# Tuning a nanobody against a poppy ubiquitin-like domain

The starting design is a nanobody of 124 residues that sits across strands and loops of its target, a ubiquitin-like domain-containing protein from Papaver. Every structure and binding outcome here is computed, and none has been measured.

Target sequence: MSAVTSVGLEDYGTATREQAGFITVKVIYNVDKTEIFFRIRSNVQLCKLMIAYGARKDLDIKYLRFLFNGIVIKPHQTPIKLGMEDGDEIDCMQEVGGGGYAYANHQT

Starting nanobody: QVQLQESGGGLVQAGESLRLSCAASGGTFSIYIMGWFRQAPGKEREFVASITGDGKETYAMDFVKGRFTISRDNSKNTLYLQMNSLKPEDTAVYYCAAAGPGTSFSPGSPDVYWGQGTQVTVSS

Co-folded model of the target and the binder:
Amino acid sequence: MSAVTSVGLEDYGTATREQAGFITVKVIYNVDKTEIFFRIRSNVQLCKLMIAYGARKDLDIKYLRFLFNGIVIKPHQTPIKLGMEDGDEIDCMQEVGGGGYAYANHQT
Amino acid sequence: QVQLQESGGGLVQAGESLRLSCAASGGTFSIYIMGWFRQAPGKEREFVASITGDGKETYAMDFVKGRFTISRDNSKNTLYLQMNSLKPEDTAVYYCAAAGPGTSFSPGSPDVYWGQGTQVTVSS
């Protein structure tokens, strides 16, 4: 079970009296199927999650795409605007710089 | 719950086109985010493209961008993959996949439903 990583103590995306609650989302890396859980406020800009993810995986996020419901997440979008709920999942896809032909399958 | 069946695979020469179909039954097709994956011999199944339940937004990996187009017809409960400018590297078994809202497409996810696959072979 992966450790939960908290992202952002700042109140991102909120300009009103409303207070956003926390949700936990899982990010799955398409390349190696590893999972990382993030506890985030539902009004945080998801670029914060992307940056934290890249740091955690030691990956350059400019070569990553984060998909929710099959759609690339834009940096300024928030969980609440995308309709993300507690327990929802994000696919992290590697683009460009290609592991395709250089990637070796584990043989058993 | 949802059952998926791919068709339209075959043997073609490099540069030619194929259109794959995936017929869905059981459940409400339009709620599922749909995707195509492929698996070449001796390799892991890899993601190719995805489309939202309403069909309005799509994503395709760079290695097929500009050549493959994913689409769906919710009135026919059918997902499509138009594959143009085929290359020998595209040779694989192609699988369609369905995921409920908020669910990842990861092959390890228990909430993803898969078809049986259709073979695409591209010869030079």

Residues are numbered sequentially along each chain, without an antibody numbering scheme. The binder's CDR3 loop runs past the target's Ile28, Lys33, Glu89 and Asp91, with much of its hydrogen bonding done by the backbone. CDR1 and CDR2 meet the target loop from Asn69 to Val72, and CDR2 also reaches Arg65 and Leu67. Framework residues lie against the target's Leu67, Met93 and Glu95.

Each variant makes one substitution in the current lead, the best design so far, and is compared with it.

## Tyrosine 59 to glutamine

Would you expect changing tyrosine 59 to glutamine, in CDR2, to help the binder engage the target? No, it is predicted to hinder engagement severely. The binder's Tyr59 rests on the target's Arg65, Leu67 and Val72, and with glutamine the complex cannot be modelled with confidence. A narrow polar side chain probably cannot cover this largely greasy patch as a ring does. The starting design remains the current lead.

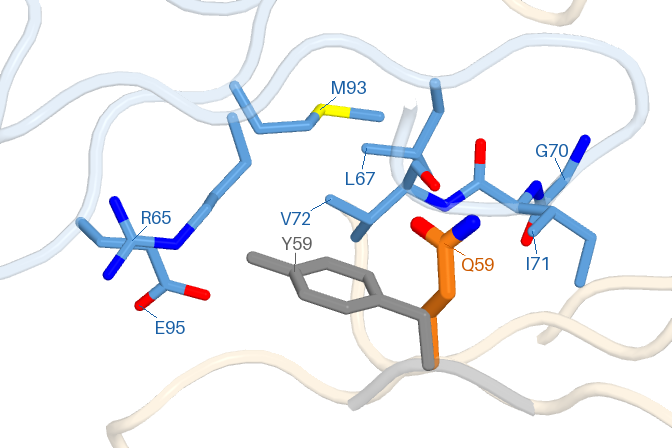
Tyrosine 59 to glutamine, laid onto the earlier pose near Arg65, Leu67 and Val72, with the old side chain gray, the new one orange and target residues blue. Throughout, dashed lines are the polar contacts of just the one model drawn; some don't hold up in repeat predictions, and the text doesn't count them.

## Serine 104 to glutamine

How should a variant changing serine 104 to glutamine, in CDR3, rank against the current lead? Far below it in predicted binding. The binder's Ser104 nestles against the target's Glu89 and hydrogen bonds to it through both backbone and side chain. The variant finds no reliable placement and is dropped. Glutamine can also form hydrogen bonds, so its extra length may be the trouble.

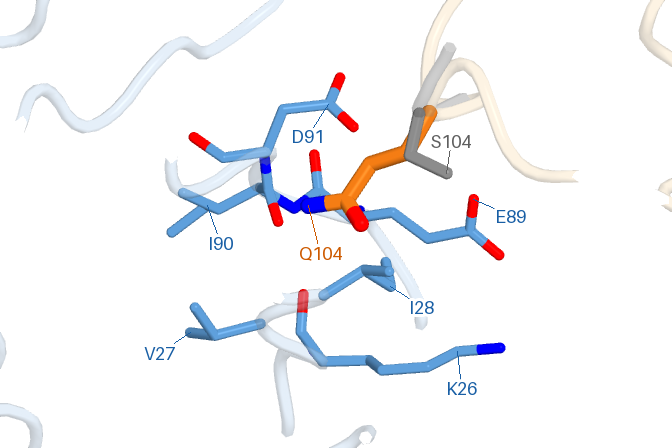
Serine 104 to glutamine, laid onto the earlier pose near the target's Ile28, Glu89 and Asp91.

## Serine 109 to asparagine

Could changing serine 109 to asparagine, further along CDR3, boost binding? Yes, the prediction is that it does. The binder's Ser109 only grazes the target's Glu89, whereas Asn109 forms a hydrogen bond with it. The amide reaches a little farther than the hydroxyl, which plausibly brings a donor within range of the acid. This variant becomes the current lead.

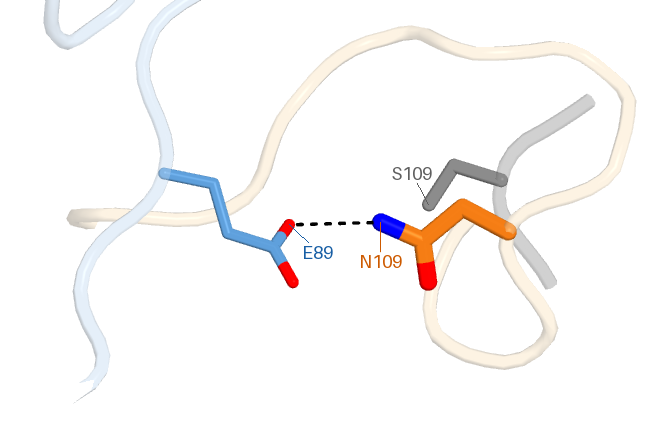
Serine 109 to asparagine, beside the target's Glu89.

## Phenylalanine 105 to isoleucine

Is changing phenylalanine 105 to isoleucine, in CDR3, likely to harm binding? Yes, it is predicted to be harmful. Both residues make the same backbone hydrogen bond to the target's Asp91, so the contacts do not explain the loss. The ring may help support the loop's shape. Phe105 stays.

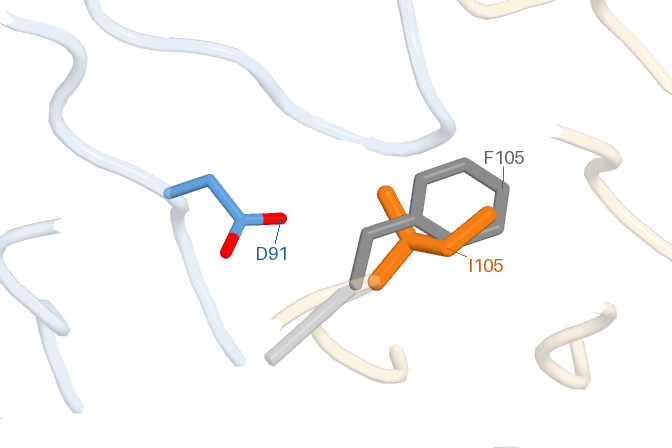
Phenylalanine 105 to isoleucine, beside the target's Asp91.

## Aspartate 111 to lysine

Is changing aspartate 111 to lysine, in CDR3, an upgrade or a downgrade? An upgrade in predicted binding. The binder's Asp111 has no lasting contact with the target, but Lys111 forms a salt bridge with the target's Glu89. Another salt bridge appears between the binder's framework Glu44 and the target's Lys33. Replacing a short acid with a long base seems to suit the acidic surface facing this loop. The current lead now carries Asn109 and Lys111.

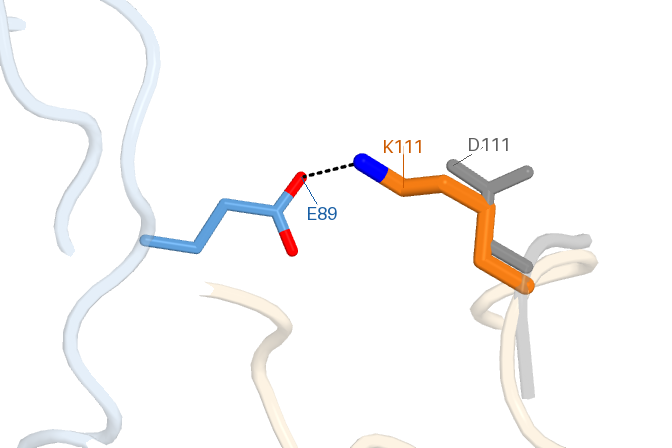
Aspartate 111 to lysine, beside the target's Glu89.

## Isoleucine 33 to leucine

Would you expect changing isoleucine 33 to leucine, in CDR1, to help engagement? Yes, the model expects it to help. The binder's Ile33 leans on the target's Asn69, and Leu33 extends that contact to Gly70. Moving the branch one carbon outward may fit this loop better.

The gain comes even though the binder's Ser50 loses its hydrogen bond to the Gly70 backbone and its Met61 leaves the target's Met93. Leu33 joins the current lead.

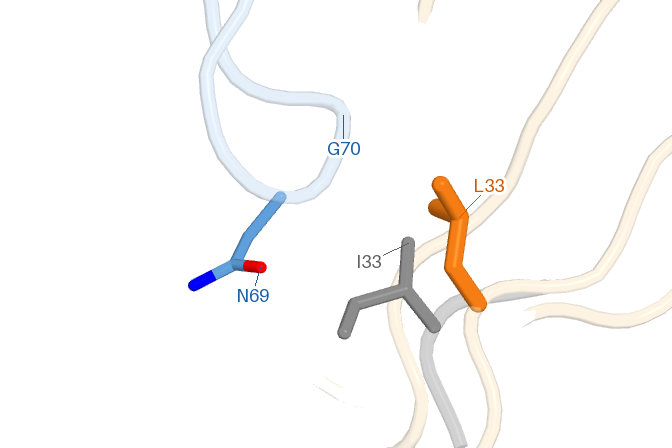
Isoleucine 33 to leucine, beside the target's Asn69 and Gly70.

## Phenylalanine 105 to asparagine

Where should a variant changing phenylalanine 105 to asparagine rank against the current lead? Its predicted binding falls far below. Phe105 holds the target's Asp91 through its backbone, which asparagine could in principle also do, yet no trustworthy pose emerges. Alongside the milder loss with isoleucine, this suggests that CDR3 benefits from a large hydrophobic side chain here. The variant is set aside.

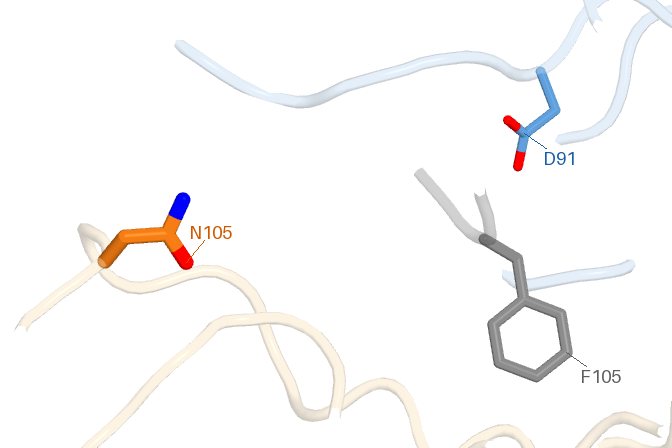
Phenylalanine 105 to asparagine, laid onto the earlier pose near the target's Asp91.

## Glutamate 57 to aspartate

Could changing glutamate 57 to aspartate, in CDR2, strengthen binding? No, predicted binding stays about level. Either acid lies against the target's Ile71. The charge is unchanged, and this contact apparently does not need the extra methylene. With nothing clearly gained, the current lead keeps Glu57.

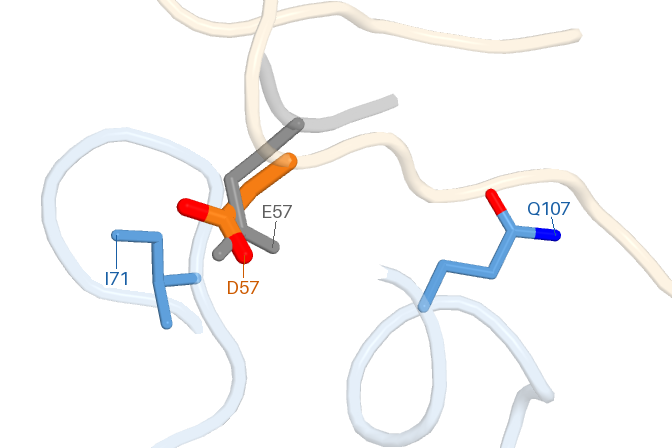
Glutamate 57 to aspartate, with the target's Ile71 and Gln107.

## Serine 104 to arginine

Is changing serine 104 to arginine likely to be harmful? Yes, the predicted harm is large. In the current lead, the binder's Ser104 tucks against the target's Ile28 and Glu89, with a backbone hydrogen bond to Glu89 and a hydrogen bond to Asp91. A positive charge might seem welcome between these acids, but the variant has no dependable pose and is discarded. Arginine probably needs more room than the site offers.

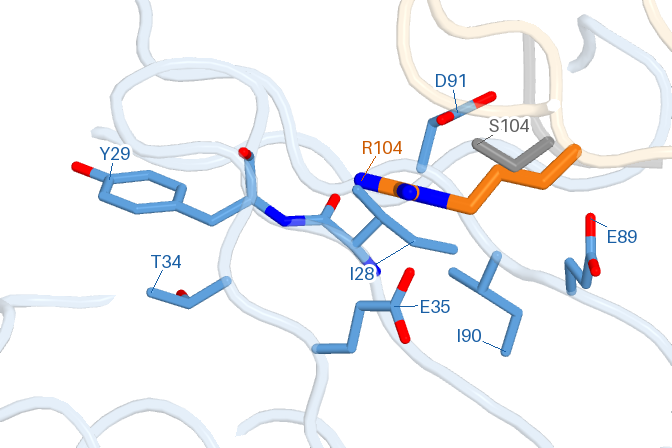
Serine 104 to arginine, laid onto the earlier pose near the target's Ile28, Glu89 and Asp91.

## Tyrosine 59 to glutamate

Does changing tyrosine 59 to glutamate make an upgrade or a downgrade? A steep downgrade, by prediction. In the current lead, Tyr59 covers the target's Arg65, Leu67 and Val72 and also hydrogen bonds to Glu95. Glu59 forms a salt bridge with Arg65 and still touches Leu67, but gives up Val72 and Glu95. The binder's Asp62 also loses its backbone hydrogen bond to Glu95. The new charge pair seems a poor trade for what tyrosine supplies, so Tyr59 is retained.

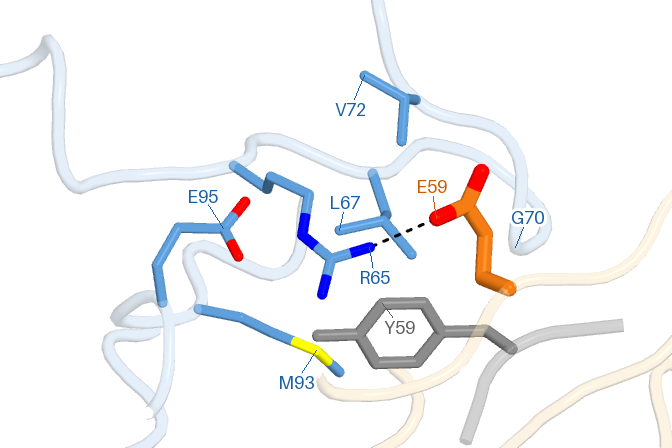
Tyrosine 59 to glutamate, with the target's Arg65, Leu67, Val72 and Glu95.

## Serine 104 to threonine

Would you expect changing serine 104 to threonine to help the binder? No, it is expected to hinder binding badly. Threonine keeps a hydroxyl like the one Ser104 offers the target's Asp91 and adds only a methyl group, yet the binder's placement becomes uncertain. The space beside the target's Ile28 and Glu89 may be too tight even for that, or the branching may disturb the backbone. The current lead is unchanged.

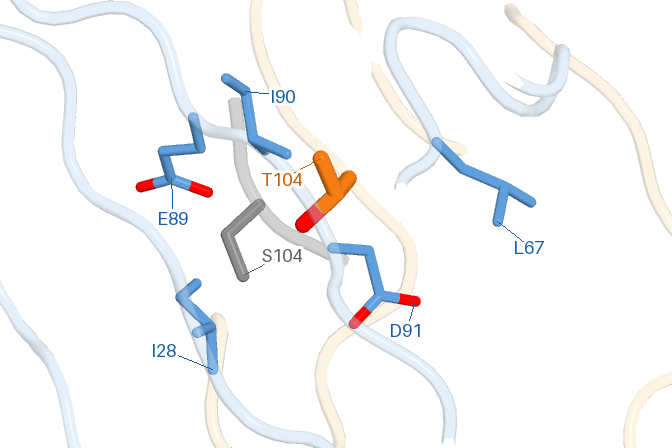
Serine 104 to threonine, with the target's Ile28, Glu89 and Asp91.

## Serine 106 to leucine

How should a variant changing serine 106 to leucine, in CDR3, compare with the current lead? It ranks lower in predicted binding. The binder's Ser106 just brushes the target's Ile28 and Asp91, while Leu106 settles against Ile28 and Asn30. The added packing does not account for the decline, though a bulkier residue might strain the loop. Serine is kept.

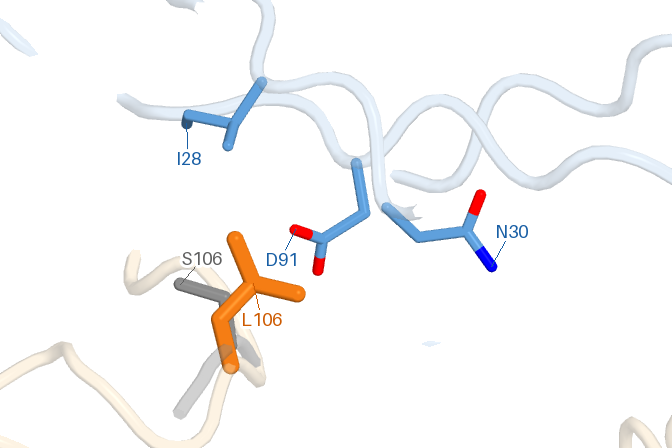
Serine 106 to leucine, with the target's Ile28, Asn30 and Asp91.

## Serine 106 to arginine

Could changing serine 106 to arginine boost binding? No, it is predicted to weaken it. Where serine makes only glancing contact, Arg106 lies on the target's Ile28 and forms a salt bridge with Glu35. However, it also approaches the target's like-charged Lys26, and the binder's Lys111 loses its salt bridge with Glu89. These costs may outweigh the gain, and as with leucine, bulk itself may be unwelcome. The substitution is not carried forward.

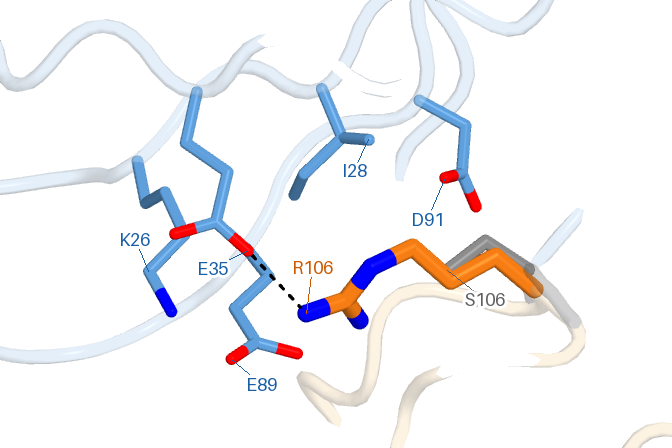
Serine 106 to arginine, with the target's Lys26, Ile28, Glu35 and Glu89.

## Tyrosine 59 to arginine

Is changing tyrosine 59 to arginine likely to hurt binding? Yes, and severely in the model. Tyrosine's contacts with the target's Arg65, Leu67, Val72 and Glu95 give way to a complex with no reliable pose. Arginine would remove the aromatic ring and put a positive charge near Arg65, and both changes plausibly count against it. The current lead stands.

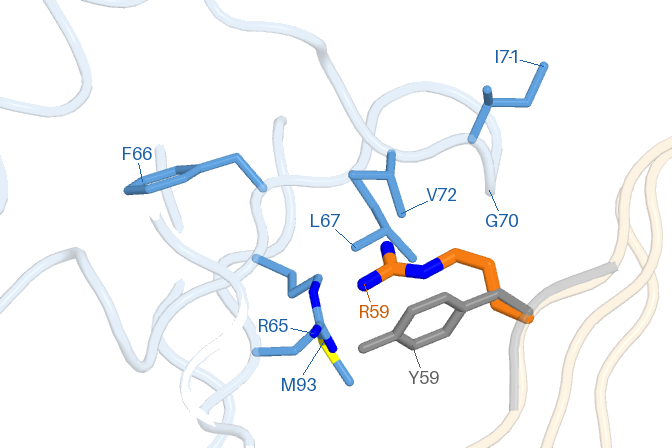
Tyrosine 59 to arginine, laid onto the earlier pose near the target's Arg65, Leu67 and Val72.

## Serine 104 to lysine

Is a variant changing serine 104 to lysine an upgrade or a downgrade? A major downgrade in computed binding. Serine's close fit among the target's Ile28, Glu89 and Asp91 is lost, and the binder cannot be placed with confidence. Glutamine, arginine, threonine and lysine differ in charge and shape but are all larger than serine, so size is the simplest shared explanation. Ser104 remains.

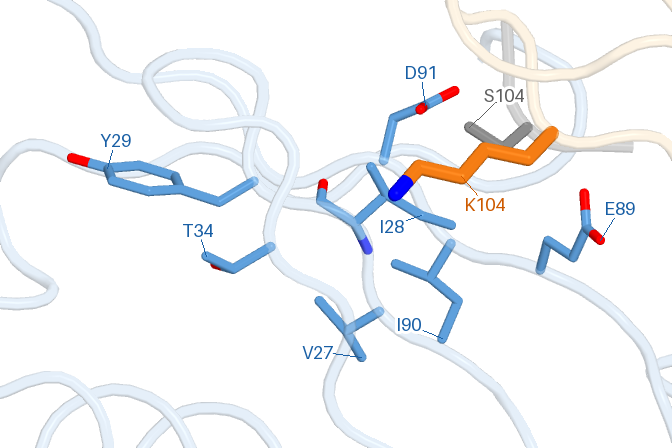
Serine 104 to lysine, laid onto the earlier pose near the target's Ile28, Glu89 and Asp91.

## Lysine 111 to leucine

Would you expect changing lysine 111 to leucine to improve engagement? No, engagement is predicted to suffer greatly. Leucine cannot reproduce the salt bridge from Lys111 to the target's Glu89, and no convincing pose results. The missing bridge may not be the whole story, since earlier designs with aspartate here held a pose without it. A greasy side chain may also be ill suited to this polar spot. Lys111 is kept.

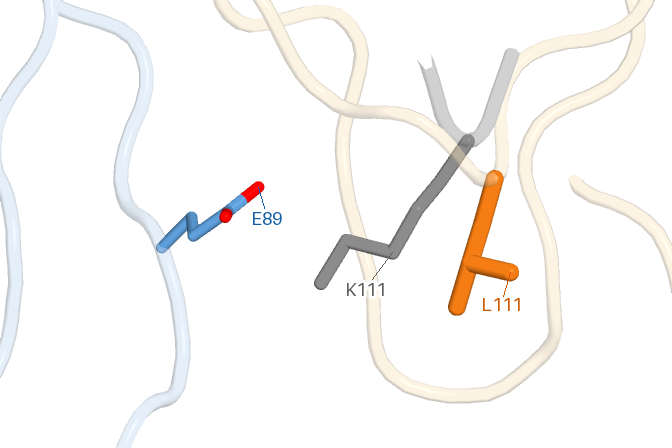
Lysine 111 to leucine, laid onto the earlier pose near the target's Glu89.

## Leucine 33 to methionine

Where should a variant changing leucine 33 to methionine rank? Below the current lead, according to the prediction. Met33 touches the target's Asn69 and Gly70 just as leucine does, but over in CDR3 the binder's Ser104 loses its hydrogen bond to the target's Asp91. The longer, more flexible side chain may seat the binder a little differently. Leu33 stays in place.

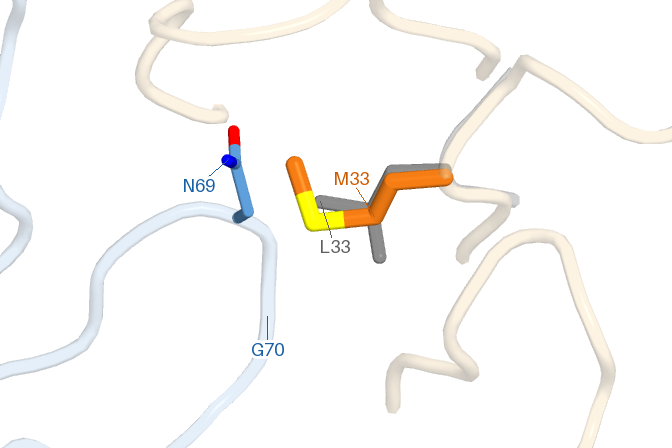
Leucine 33 to methionine, beside the target's Asn69 and Gly70.

## Tyrosine 59 to tryptophan

Could changing tyrosine 59 to tryptophan enhance binding? No, modelled binding drops sharply. Trp59 still covers the target's Arg65, Leu67 and Val72, but lacks tyrosine's hydrogen bond to Glu95, and the binder's Met61 also comes away from Glu95. The binder's Ser50 regains contact with the target's Gly70, including a hydrogen bond to its backbone, without making up the difference. An aromatic ring alone seems insufficient, and tyrosine's size and hydroxyl probably both matter. The variant is not kept.

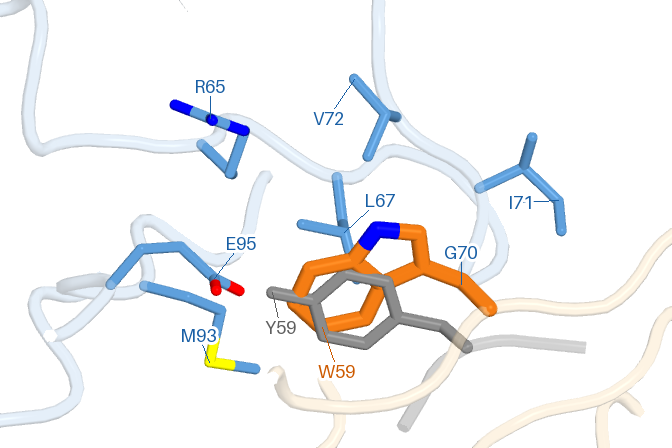
Tyrosine 59 to tryptophan, with the target's Arg65, Leu67, Gly70, Val72 and Glu95.

## What this target wants from a binder

The best design carries three substitutions: isoleucine 33 to leucine, serine 109 to asparagine and aspartate 111 to lysine. It is predicted to bind far better than the starting design, and its interface is modelled with confidence.

Final nanobody: QVQLQESGGGLVQAGESLRLSCAASGGTFSIYLMGWFRQAPGKEREFVASITGDGKETYAMDFVKGRFTISRDNSKNTLYLQMNSLKPEDTAVYYCAAAGPGTSFSPGNPKVYWGQGTQVTVSS

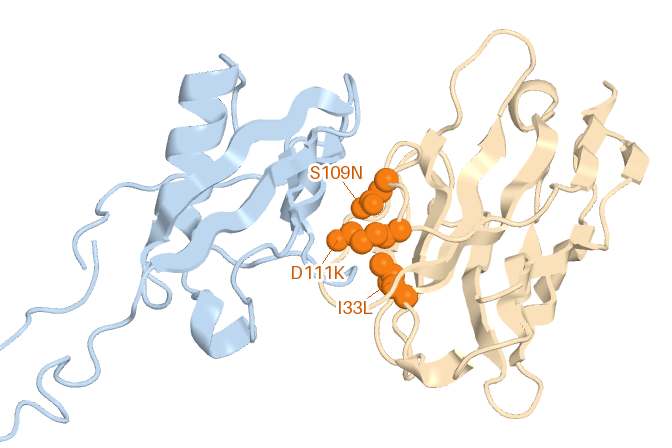
The whole final complex, with the target pale blue, the binder pale orange and the side chains that differ from the start as orange spheres.

The predictions favor two anchors on the binder that resisted every replacement tried. Tyr59 lays a ring across the target's Arg65, Leu67 and Val72 and hydrogen bonds to Glu95. Ser104 supplies a very small polar side chain beside the target's Ile28, Glu89 and Asp91.

Around these anchors, they favor binder side chains that can reach the target's Glu89: an amide at 109 and a positive charge at 111. Leucine is the preferred hydrophobic shape at 33, against the target's Asn69 and Gly70. The rest of CDR3 does best with phenylalanine at 105 and a small serine at 106, while position 57 accepts either acid.

The predictions argue against enlarging 104 or 106, replacing the aromatic residues at 59 and 105, or putting leucine at 111. A new salt bridge or extra packing is no guarantee of improvement, and the favored designs add contacts while leaving the anchors in place.